# Interface mutations in a nanobody designed against a Bordetella DUF3806 protein

The target was a DUF3806 domain-containing protein from Bordetella.

Target sequence: MDPKIEALSPAEQQLLDDQFAHADELVQSHTRKPLDGSHEDLVALQRLLDTKTIEPEAQYTLESLGVAFGRVFTKQFPAYHWCMVEDEFGRDPAVQYKQTSLLVFPSQMLLKRVEERTPFTVPGLYEEMRIQLDDIRNEHFPGE

Starting nanobody (VHH), numbered sequentially along the chain: EVQLVESGGGLVQAGGSLRLSCVASGISDSSWYLAWYRQPPGNERDWVATIAGWYKAVADSVKGRFTVSRDNAKNTLYLQMNSLEPEDTATYYCWDYASDIWGQGTLVTVSS

In silico complex, binder last:
Amino acid sequence: MDPKIEALSPAEQQLLDDQFAHADELVQSHTRKPLDGSHEDLVALQRLLDTKTIEPEAQYTLESLGVAFGRVFTKQFPAYHWCMVEDEFGRDPAVQYKQTSLLVFPSQMLLKRVEERTPFTVPGLYEEMRIQLDDIRNEHFPGE
Amino acid sequence: EVQLVESGGGLVQAGGSLRLSCVASGISDSSWYLAWYRQPPGNERDWVATIAGWYKAVADSVKGRFTVSRDNAKNTLYLQMNSLEPEDTATYYCWDYASDIWGQGTLVTVSS
């Protein structure tokens, strides 16, 4: 099956909204400040993870934190937008750079790092992501 | 030490499909870059696709026809090539960004 990049359906939009609301509720329970898409959300997500109250196998929760992480990015960089990517391996939410083949999967970023027990900070991971995406855009998508 | 071994190349008719594999050893960081490049006969090596733990992209020339994926449990990078054309004929190489190591390549020949 050829890969498909599609706009979010209303149900898929609702799922992402629900995941963001889940992340927002958890963050507020610890910091009493709502997520607003600003860079400060990265610090809030870090503080939540530092509590060690999120189980490594809590896939939905970790994916929801990844959605909140991705929203900081799409708010800062409006050339990226949410979409669905369907291929032979499944259908996953992603963030697409303009109409290019560059696809980012923020919902998986925190999940995979926690599952693998890889040391990281949320603000550090965000900066690493920004730098790597700048590099691939400049090298392989010049003029976009 | 990083080692990359490509496989899955061969002769295929235009319009056909192939799946290339790159088995990687010595790579422990799933956030790191792996890429496919190809070198057509008598030409320079061209970028085909990149995958990291959280992003992927393919070259415009293969957009909609080629898909890159990675199975971290097997340390294997895949390139699914559909709707192959004679212009896709090349030696395909796997590359690890961190170590700057290339595999030996696997030849794909697309006949008309």
């Amino acid at each position: 099956m050829d890969p498909k990049i599609e706009a979010l359906s209303p149900a898929e939009q609702q799922l992402l909204d629900d995941q963001f609301a889940h992340a927002d509720e958890l963050v507020q329970s610890h910091t009493r400040k709502p997520l607003d898409g600003s860079h400060e959300d990265l610090v809030a997500l870090q503080r939540l993870l530092d509590t060690k109250t999120i189980e490594p196998e809590a896939q939905y929760t970790l994916e929801s934190l990844g959605v909140a992480f991705g929203r900081v990015f799409t708010k800062q960089f409006p050339a990226y937008h949410w979409c669905m990517v369907e291929d032979e391996f499944g259908r996953d939410p992603a963030v697409q750079y303009k109409q290019t083949s560059l696809l980012v999967f923020p919902s998986q970023m925190l999940l995979k790092r926690v599952e693998e027990r890889t040391p990281f900070t949320v603000p550090g991971l965000y900066e690493e992501m920004r730098i790597q995406l700048d590099d691939i855009r400049n090298e392989h998508f010049p003029g976009e | 030490e990083v080692q990359l071994v490509e496989s899955g190349g061969g002769l295929v008719q235009a319009g056909g499909s192939l799946r290339l594999s790159c088995v990687a050893s010595g790579i422990s960081d799933s956030s790191w870059y792996l890429a496919w490049y190809r070198q057509p006969p008598g030409n320079e090596r061209d970028w085909v696709a990149t995958i990291a733990g959280w992003y992927k992209a393919v070259a415009d020339s293969v957009k909609g026809r080629f898909t890159v994926s990675r199975d971290n449990a097997k340390n294997t990078l895949y390139l699914q090539m559909n709707s192959l054309e004679p212009e896709d004929t090349a030696t395909y190489y796997c590359w690890d960004y961190a170590s700057d190591i290339w595999g030996q390549g696997t030849l794909v020949t697309v006949s008309s």

All structures and binding outcomes were predicted computationally, and none was measured.

## CDR2 positions 53 to 57

The first mutant carried W54M. In the starting binder, W54 lay against target V104, M109, M129, Q132 and L133 and shared a main-chain hydrogen bond with target F105. The mutant was a far poorer predicted binder and could not be placed reliably on the target. Methionine is hydrophobic, but its thin, flexible chain probably could not replace a broad ring on this largely nonpolar patch.

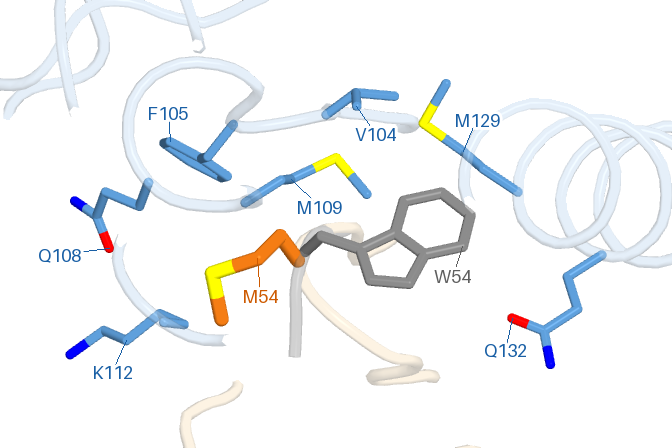
W54M near target V104, M109 and M129, with the old side chain in gray, the new one in orange and target residues in blue. Here and below, any dashes link polar atoms that lie close in one sampled model; a bond that most other predictions lack is treated as absent in the text.

G53S altered the neighboring glycine, which only grazed target K112. The calculation strongly favored this mutant, and it became the current lead. S53 had no stable partner, but binder Y55 gained packing with target L102 and binder K56 with target L103, while binder T50 lost target I136. The benefit may have been indirect, since serine restricts a loop's backbone more than glycine does.

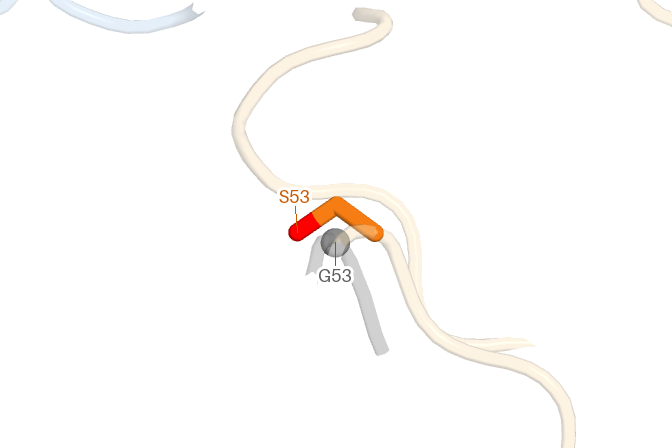
G53S, with no target residue near enough to be drawn.

On the G53S background, W54T/A57M replaced the tryptophan on the nonpolar patch and an alanine that rested against target L102 and F141. The pair was heavily disfavored, and no dependable binding pose emerged. Loss of the ring was a likely cause, although crowding by M57 could also have contributed.

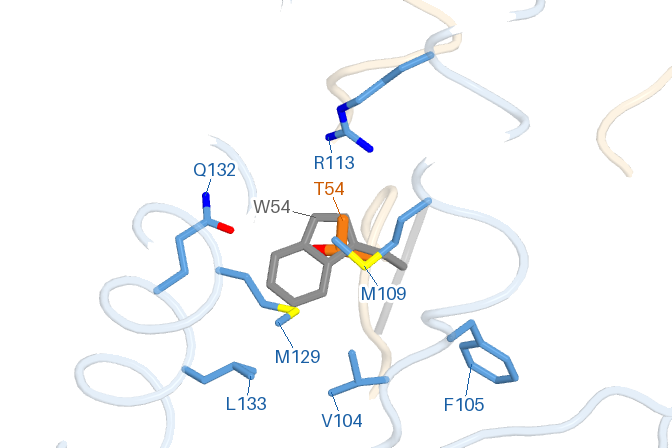
W54T with target V104, M109, M129 and L133.

## CDR1 and the CDR2 strand

D29L/Y55I/A57G changed both regions. Binder D29 hydrogen-bonded through its backbone to target E116, a nearby like charge. Binder Y55 contacted target L102, V104 and I136, and A57 met target L102 and F141. This was a much poorer predicted binder than the current lead, with no well-defined pose. Shrinking two packing residues may have left gaps, but the effects could not be separated.

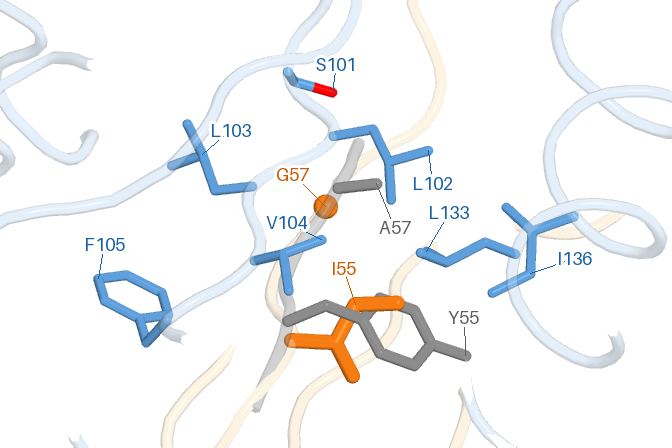
Y55I and A57G beside target L102, V104 and I136.

In S28R/V58S, the original serine made marginal contact with target E116, and the valine's backbone hydrogen-bonded to target S101. The calculation disfavored the mutant. S58 kept the backbone bond and R28 found no lasting partner. A salt bridge from binder R19 to target E88 disappeared, as did a like-charge approach of binder D60 to target E144. Valine suits extended backbones, so its removal may have loosened this strand.

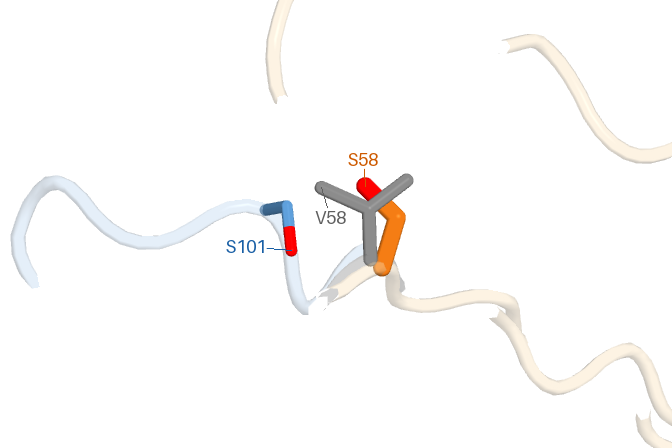
V58S next to target S101.

W54T/A57H exchanged the ring lying on target M109 and M129, together with the alanine facing target L102 and F141. It was a far poorer predicted binder and yielded no credible complex. Both W54T mutants had fared alike, which pointed to the missing ring, though both also enlarged residue 57.

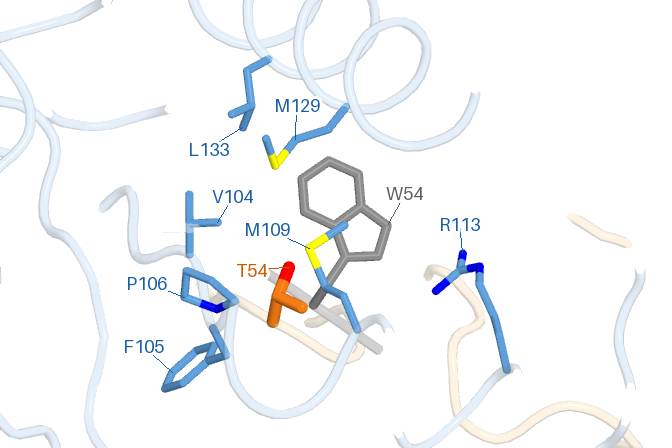
W54T, laid onto the earlier design's pose, near target V104, M109 and M129.

D29A alone removed the aspartate whose backbone bonded to target E116 and whose charge lay close to it. The mutation was disfavored by the calculation. A29 only brushed that glutamate, while binder V58 gained packing with target S101. Any relief of repulsion was apparently too small to offset the lost bond or a change in loop shape.

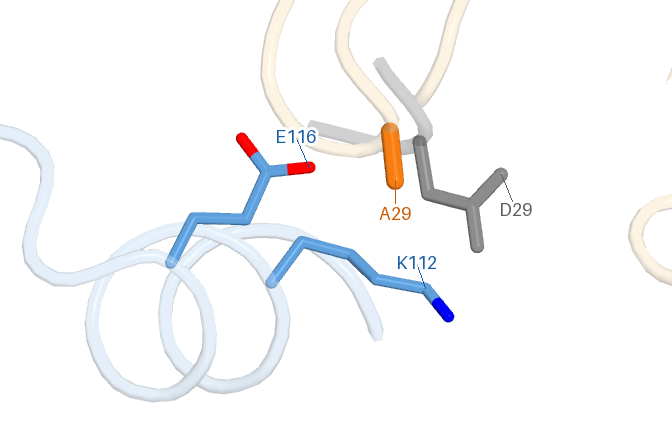
D29A with target K112 and E116.

S30L/Y55N replaced a serine that contacted target K112 and R113 and hydrogen-bonded to target E116 and T118, plus the tyrosine covering target L102, V104 and I136. The calculation strongly disfavored it, and its placement was uncertain. A short, polar asparagine was probably ill suited to those aliphatic side chains, and leucine could not supply the serine's hydroxyl.

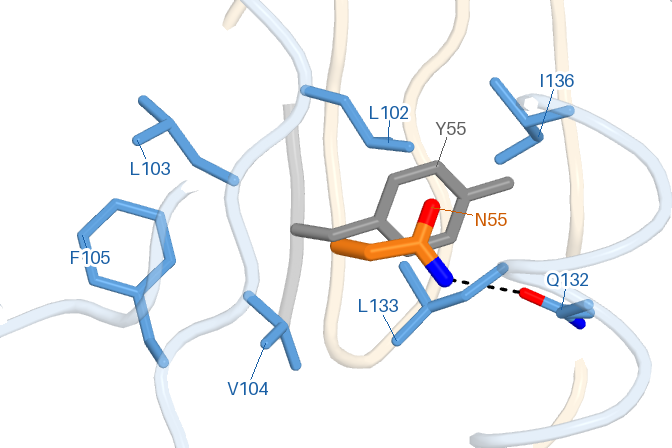
Y55N facing target L102, V104 and I136.

K56R changed a lysine that formed a salt bridge with target D87, paired backbones with target L103, and lay against target L103 and F105. Predicted binding was essentially unchanged, and the current lead was retained. Arginine reproduced all these contacts, although binder Y55 lost target L102. Either long, positive side chain appeared to serve.

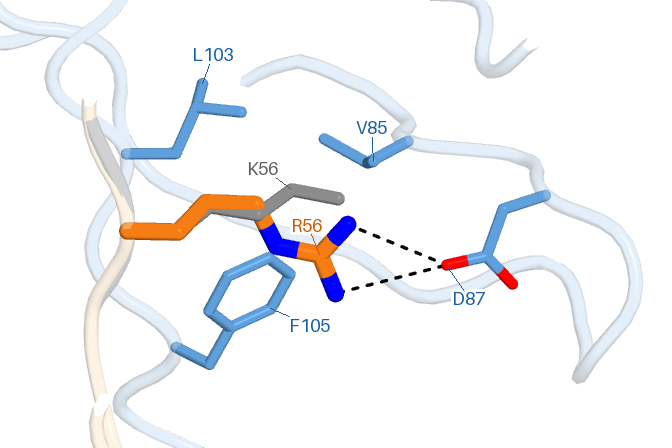
K56R with target D87, L103 and F105.

D29W/V58H altered the residues whose backbones bonded to target E116 and S101, respectively. The result was a poorer predicted binder. H58 preserved its bond, but W29 had no persistent contact, and the binder's R19 bridge and D60 like-charge approach were again lost. Binder S30 gained a backbone bond to target R113, and binder T50 regained target I136. These gains evidently did not compensate, and neither mutation could be singled out.

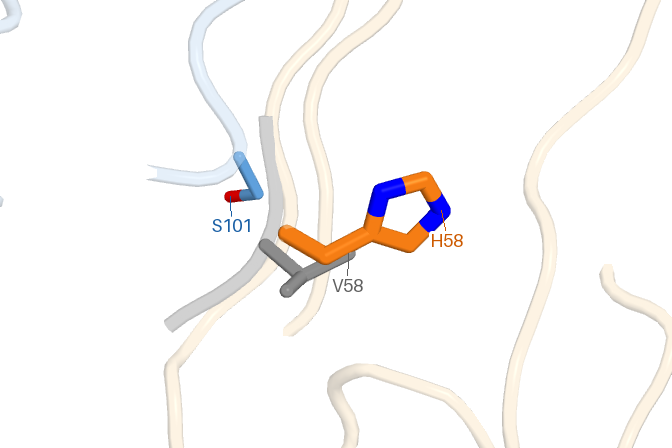
V58H next to target S101.

S28T/Y55H/V58L changed the serine grazing target E116, the tyrosine on target L102, V104 and I136, and the valine bonded to target S101. It was strongly disfavored by the calculation. H55 contacted target V104, L133 and I136, L58 kept the backbone bond, and T28 had no firm partner. Binder S31, Y33 and Y97 gained contacts, whereas the R19 bridge and a bond from binder K63 to target Q99 were lost. The smaller, more polar histidine may have packed less well, but the contacts did not clearly explain so large a drop.

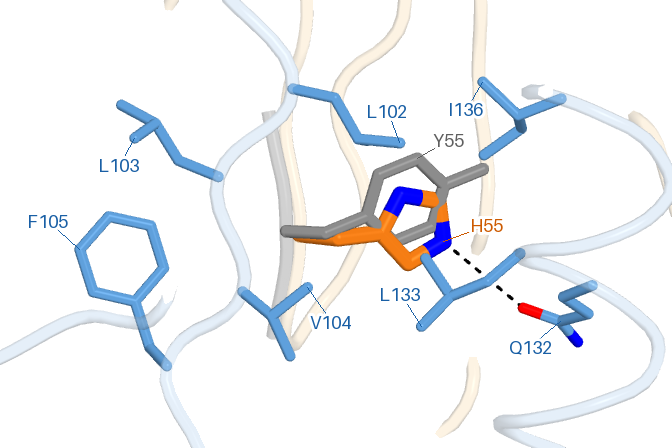
Y55H among target L102, V104, L133 and I136.

## The target's M109/M129 patch and its surroundings

W54K put lysine in place of the tryptophan spanning target V104, M109, M129, Q132 and L133. The mutant was a much poorer predicted binder, without a reliable pose. Burying a charge on this patch would probably add to the cost of removing the ring.

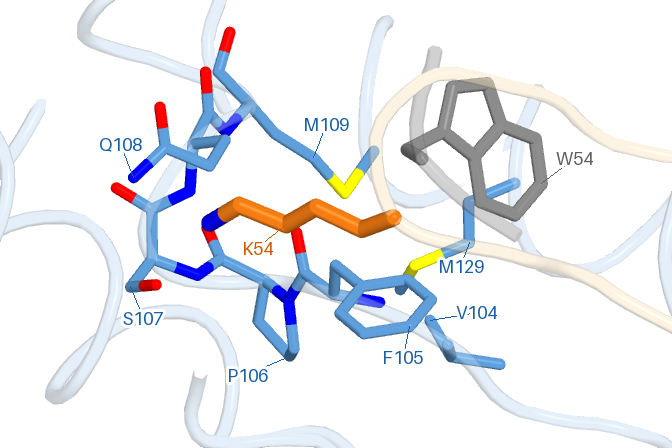
W54K, laid onto the earlier design's pose, near target V104, M109 and M129.

D29I/Y33I/W54F replaced the same tryptophan, the aspartate beside target E116, and a CDR1 tyrosine with no stable target contact. It was a far better predicted binder and became the current lead, retaining G53S. F54 kept the backbone bond to target F105 and packed against target M109, M129, Q132 and L133. I33 reached target Q132, I29 had no steady partner, and binder T50 regained target I136. The binder lost its R19 bridge and K56 packing with target L103, but also the like-charge approaches at positions 29 and 60. A compact aromatic ring and new packing nearby may have improved the fit, although no mutation was tested alone.

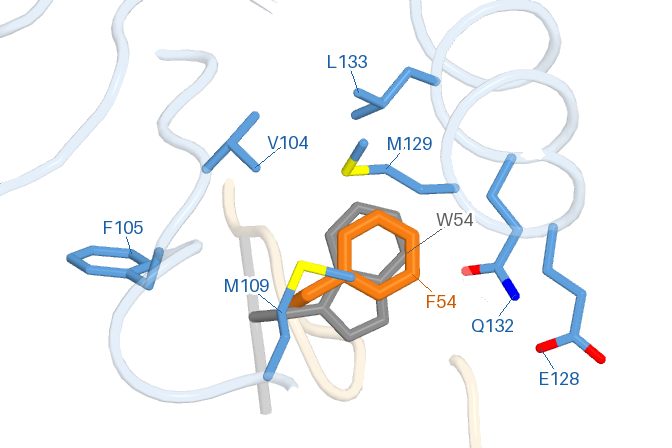
W54F with target M109, M129, Q132 and L133.

S30F enlarged a serine that by now only skimmed target E116. The calculation rated it about level with the current lead, and it was not carried forward. F30 lay against target E116 and T118, a polar surface that probably offered a phenyl ring little reward.

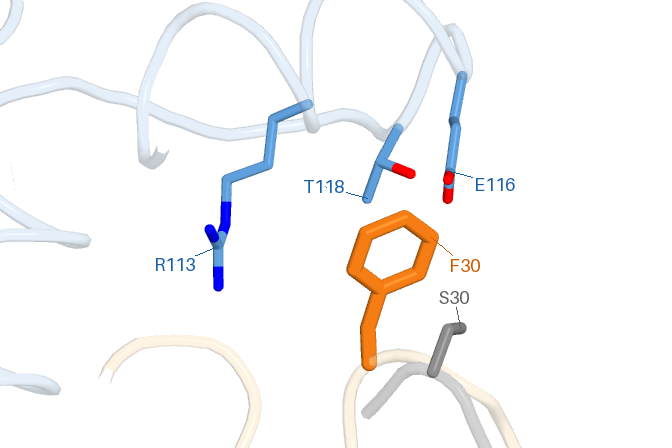
S30F near target R113, E116 and T118, with the old binder laid onto the new pose.

## The target's S101 loop and Q132 helix

V58R replaced the valine whose backbone bonded to target S101. The mutant was a poorer predicted binder. R58 kept that bond and added a salt bridge to target D2, but binder K63 lost its hydrogen bond to target Q99 and its packing with target S101. The new charge pair may have been worth less than the arrangement it disturbed.

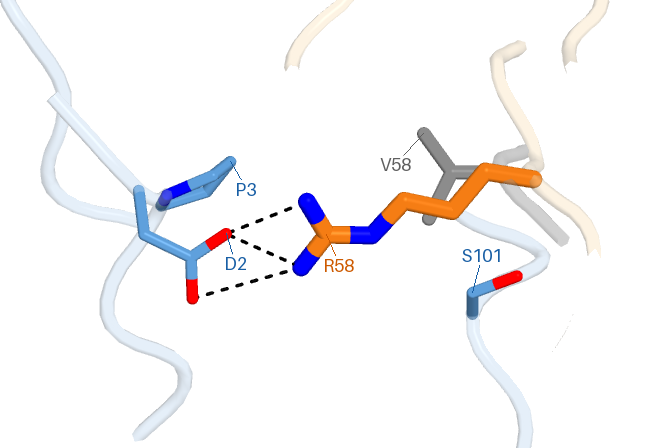
V58R with target D2, P3 and S101.

A52S/Y97K changed two residues with only glancing contacts, A52 in CDR2 with target Q132 and Y97 in CDR3 with target D135. The calculation favored the pair, which was carried into the current lead. S52 hydrogen-bonded to target Q132, K97 formed a salt bridge with target E139, and binder S83 bonded to target D2. Binder F54 gained target L125 and E128 while losing target L133 and the backbone bond to F105, and binder Y55 lost target V104. Matching polar groups on the helix probably helped, though the share of each mutation was unresolved.

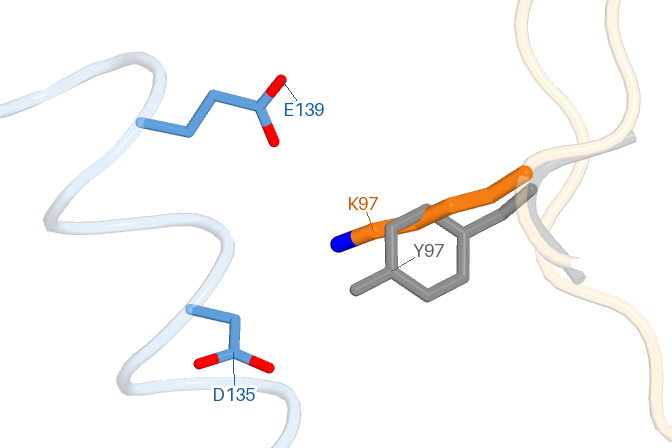
Y97K with target D135 and E139.

F54I/A57G reduced the ring contacting target M109, R113, L125, E128, M129 and Q132 and removed the methyl group against target L102 and F141. This mutant was disfavored relative to the current lead. I54 no longer reached target R113 or L125, G57 merely grazed target S101 and L102, and binder S83 lost its bond. Thinner packing at either site could explain the decline.

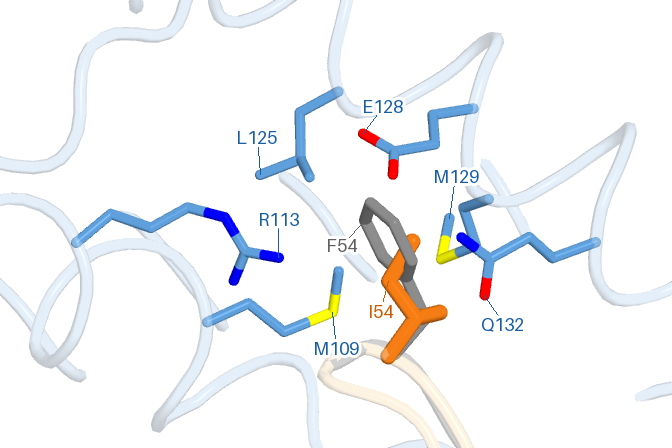
F54I with target M109, R113, L125 and M129.

## The interface as a whole

The best design was D29I/Y33I/A52S/G53S/W54F/Y97K, a far better predicted binder than the starting nanobody, with a confidently modelled interface.

Final sequence: EVQLVESGGGLVQAGGSLRLSCVASGISISSWILAWYRQPPGNERDWVATISSFYKAVADSVKGRFTVSRDNAKNTLYLQMNSLEPEDTATYYCWDKASDIWGQGTLVTVSS

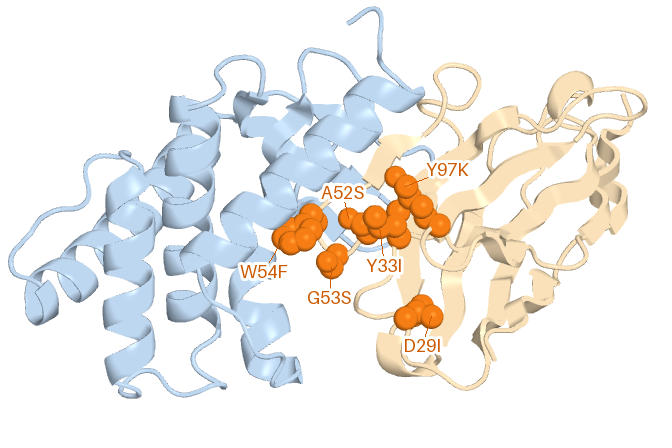
The final complex, with the target in pale blue, the binder in pale orange and side chains that differ from the start as orange spheres.

The predictions favored an interface carried by the binder's CDR2. They preferred an aromatic ring at 54 against target M109 and M129, tyrosine at 55 against target L102 and I136, lysine or arginine at 56 for target D87, and alanine at 57 against target L102 and F141. Serine at 53 was the only gain isolated by a single mutation, and in the final model it hydrogen-bonded to target R113. Binder I33 and S52 at target Q132, and binder K97 at target E139, were favored within combinations. Framework W47 and K63 added contacts with target H140/F141 and Q99/S101, respectively.

The predictions argued against nonaromatic residues at binder position 54 and against replacing V58. Mutants that changed Y55 or A57 were also disfavored, although these always carried other mutations. An added contact did not by itself improve predicted binding, whether it was a ring on a polar surface or a salt bridge gained at a neighbor's expense.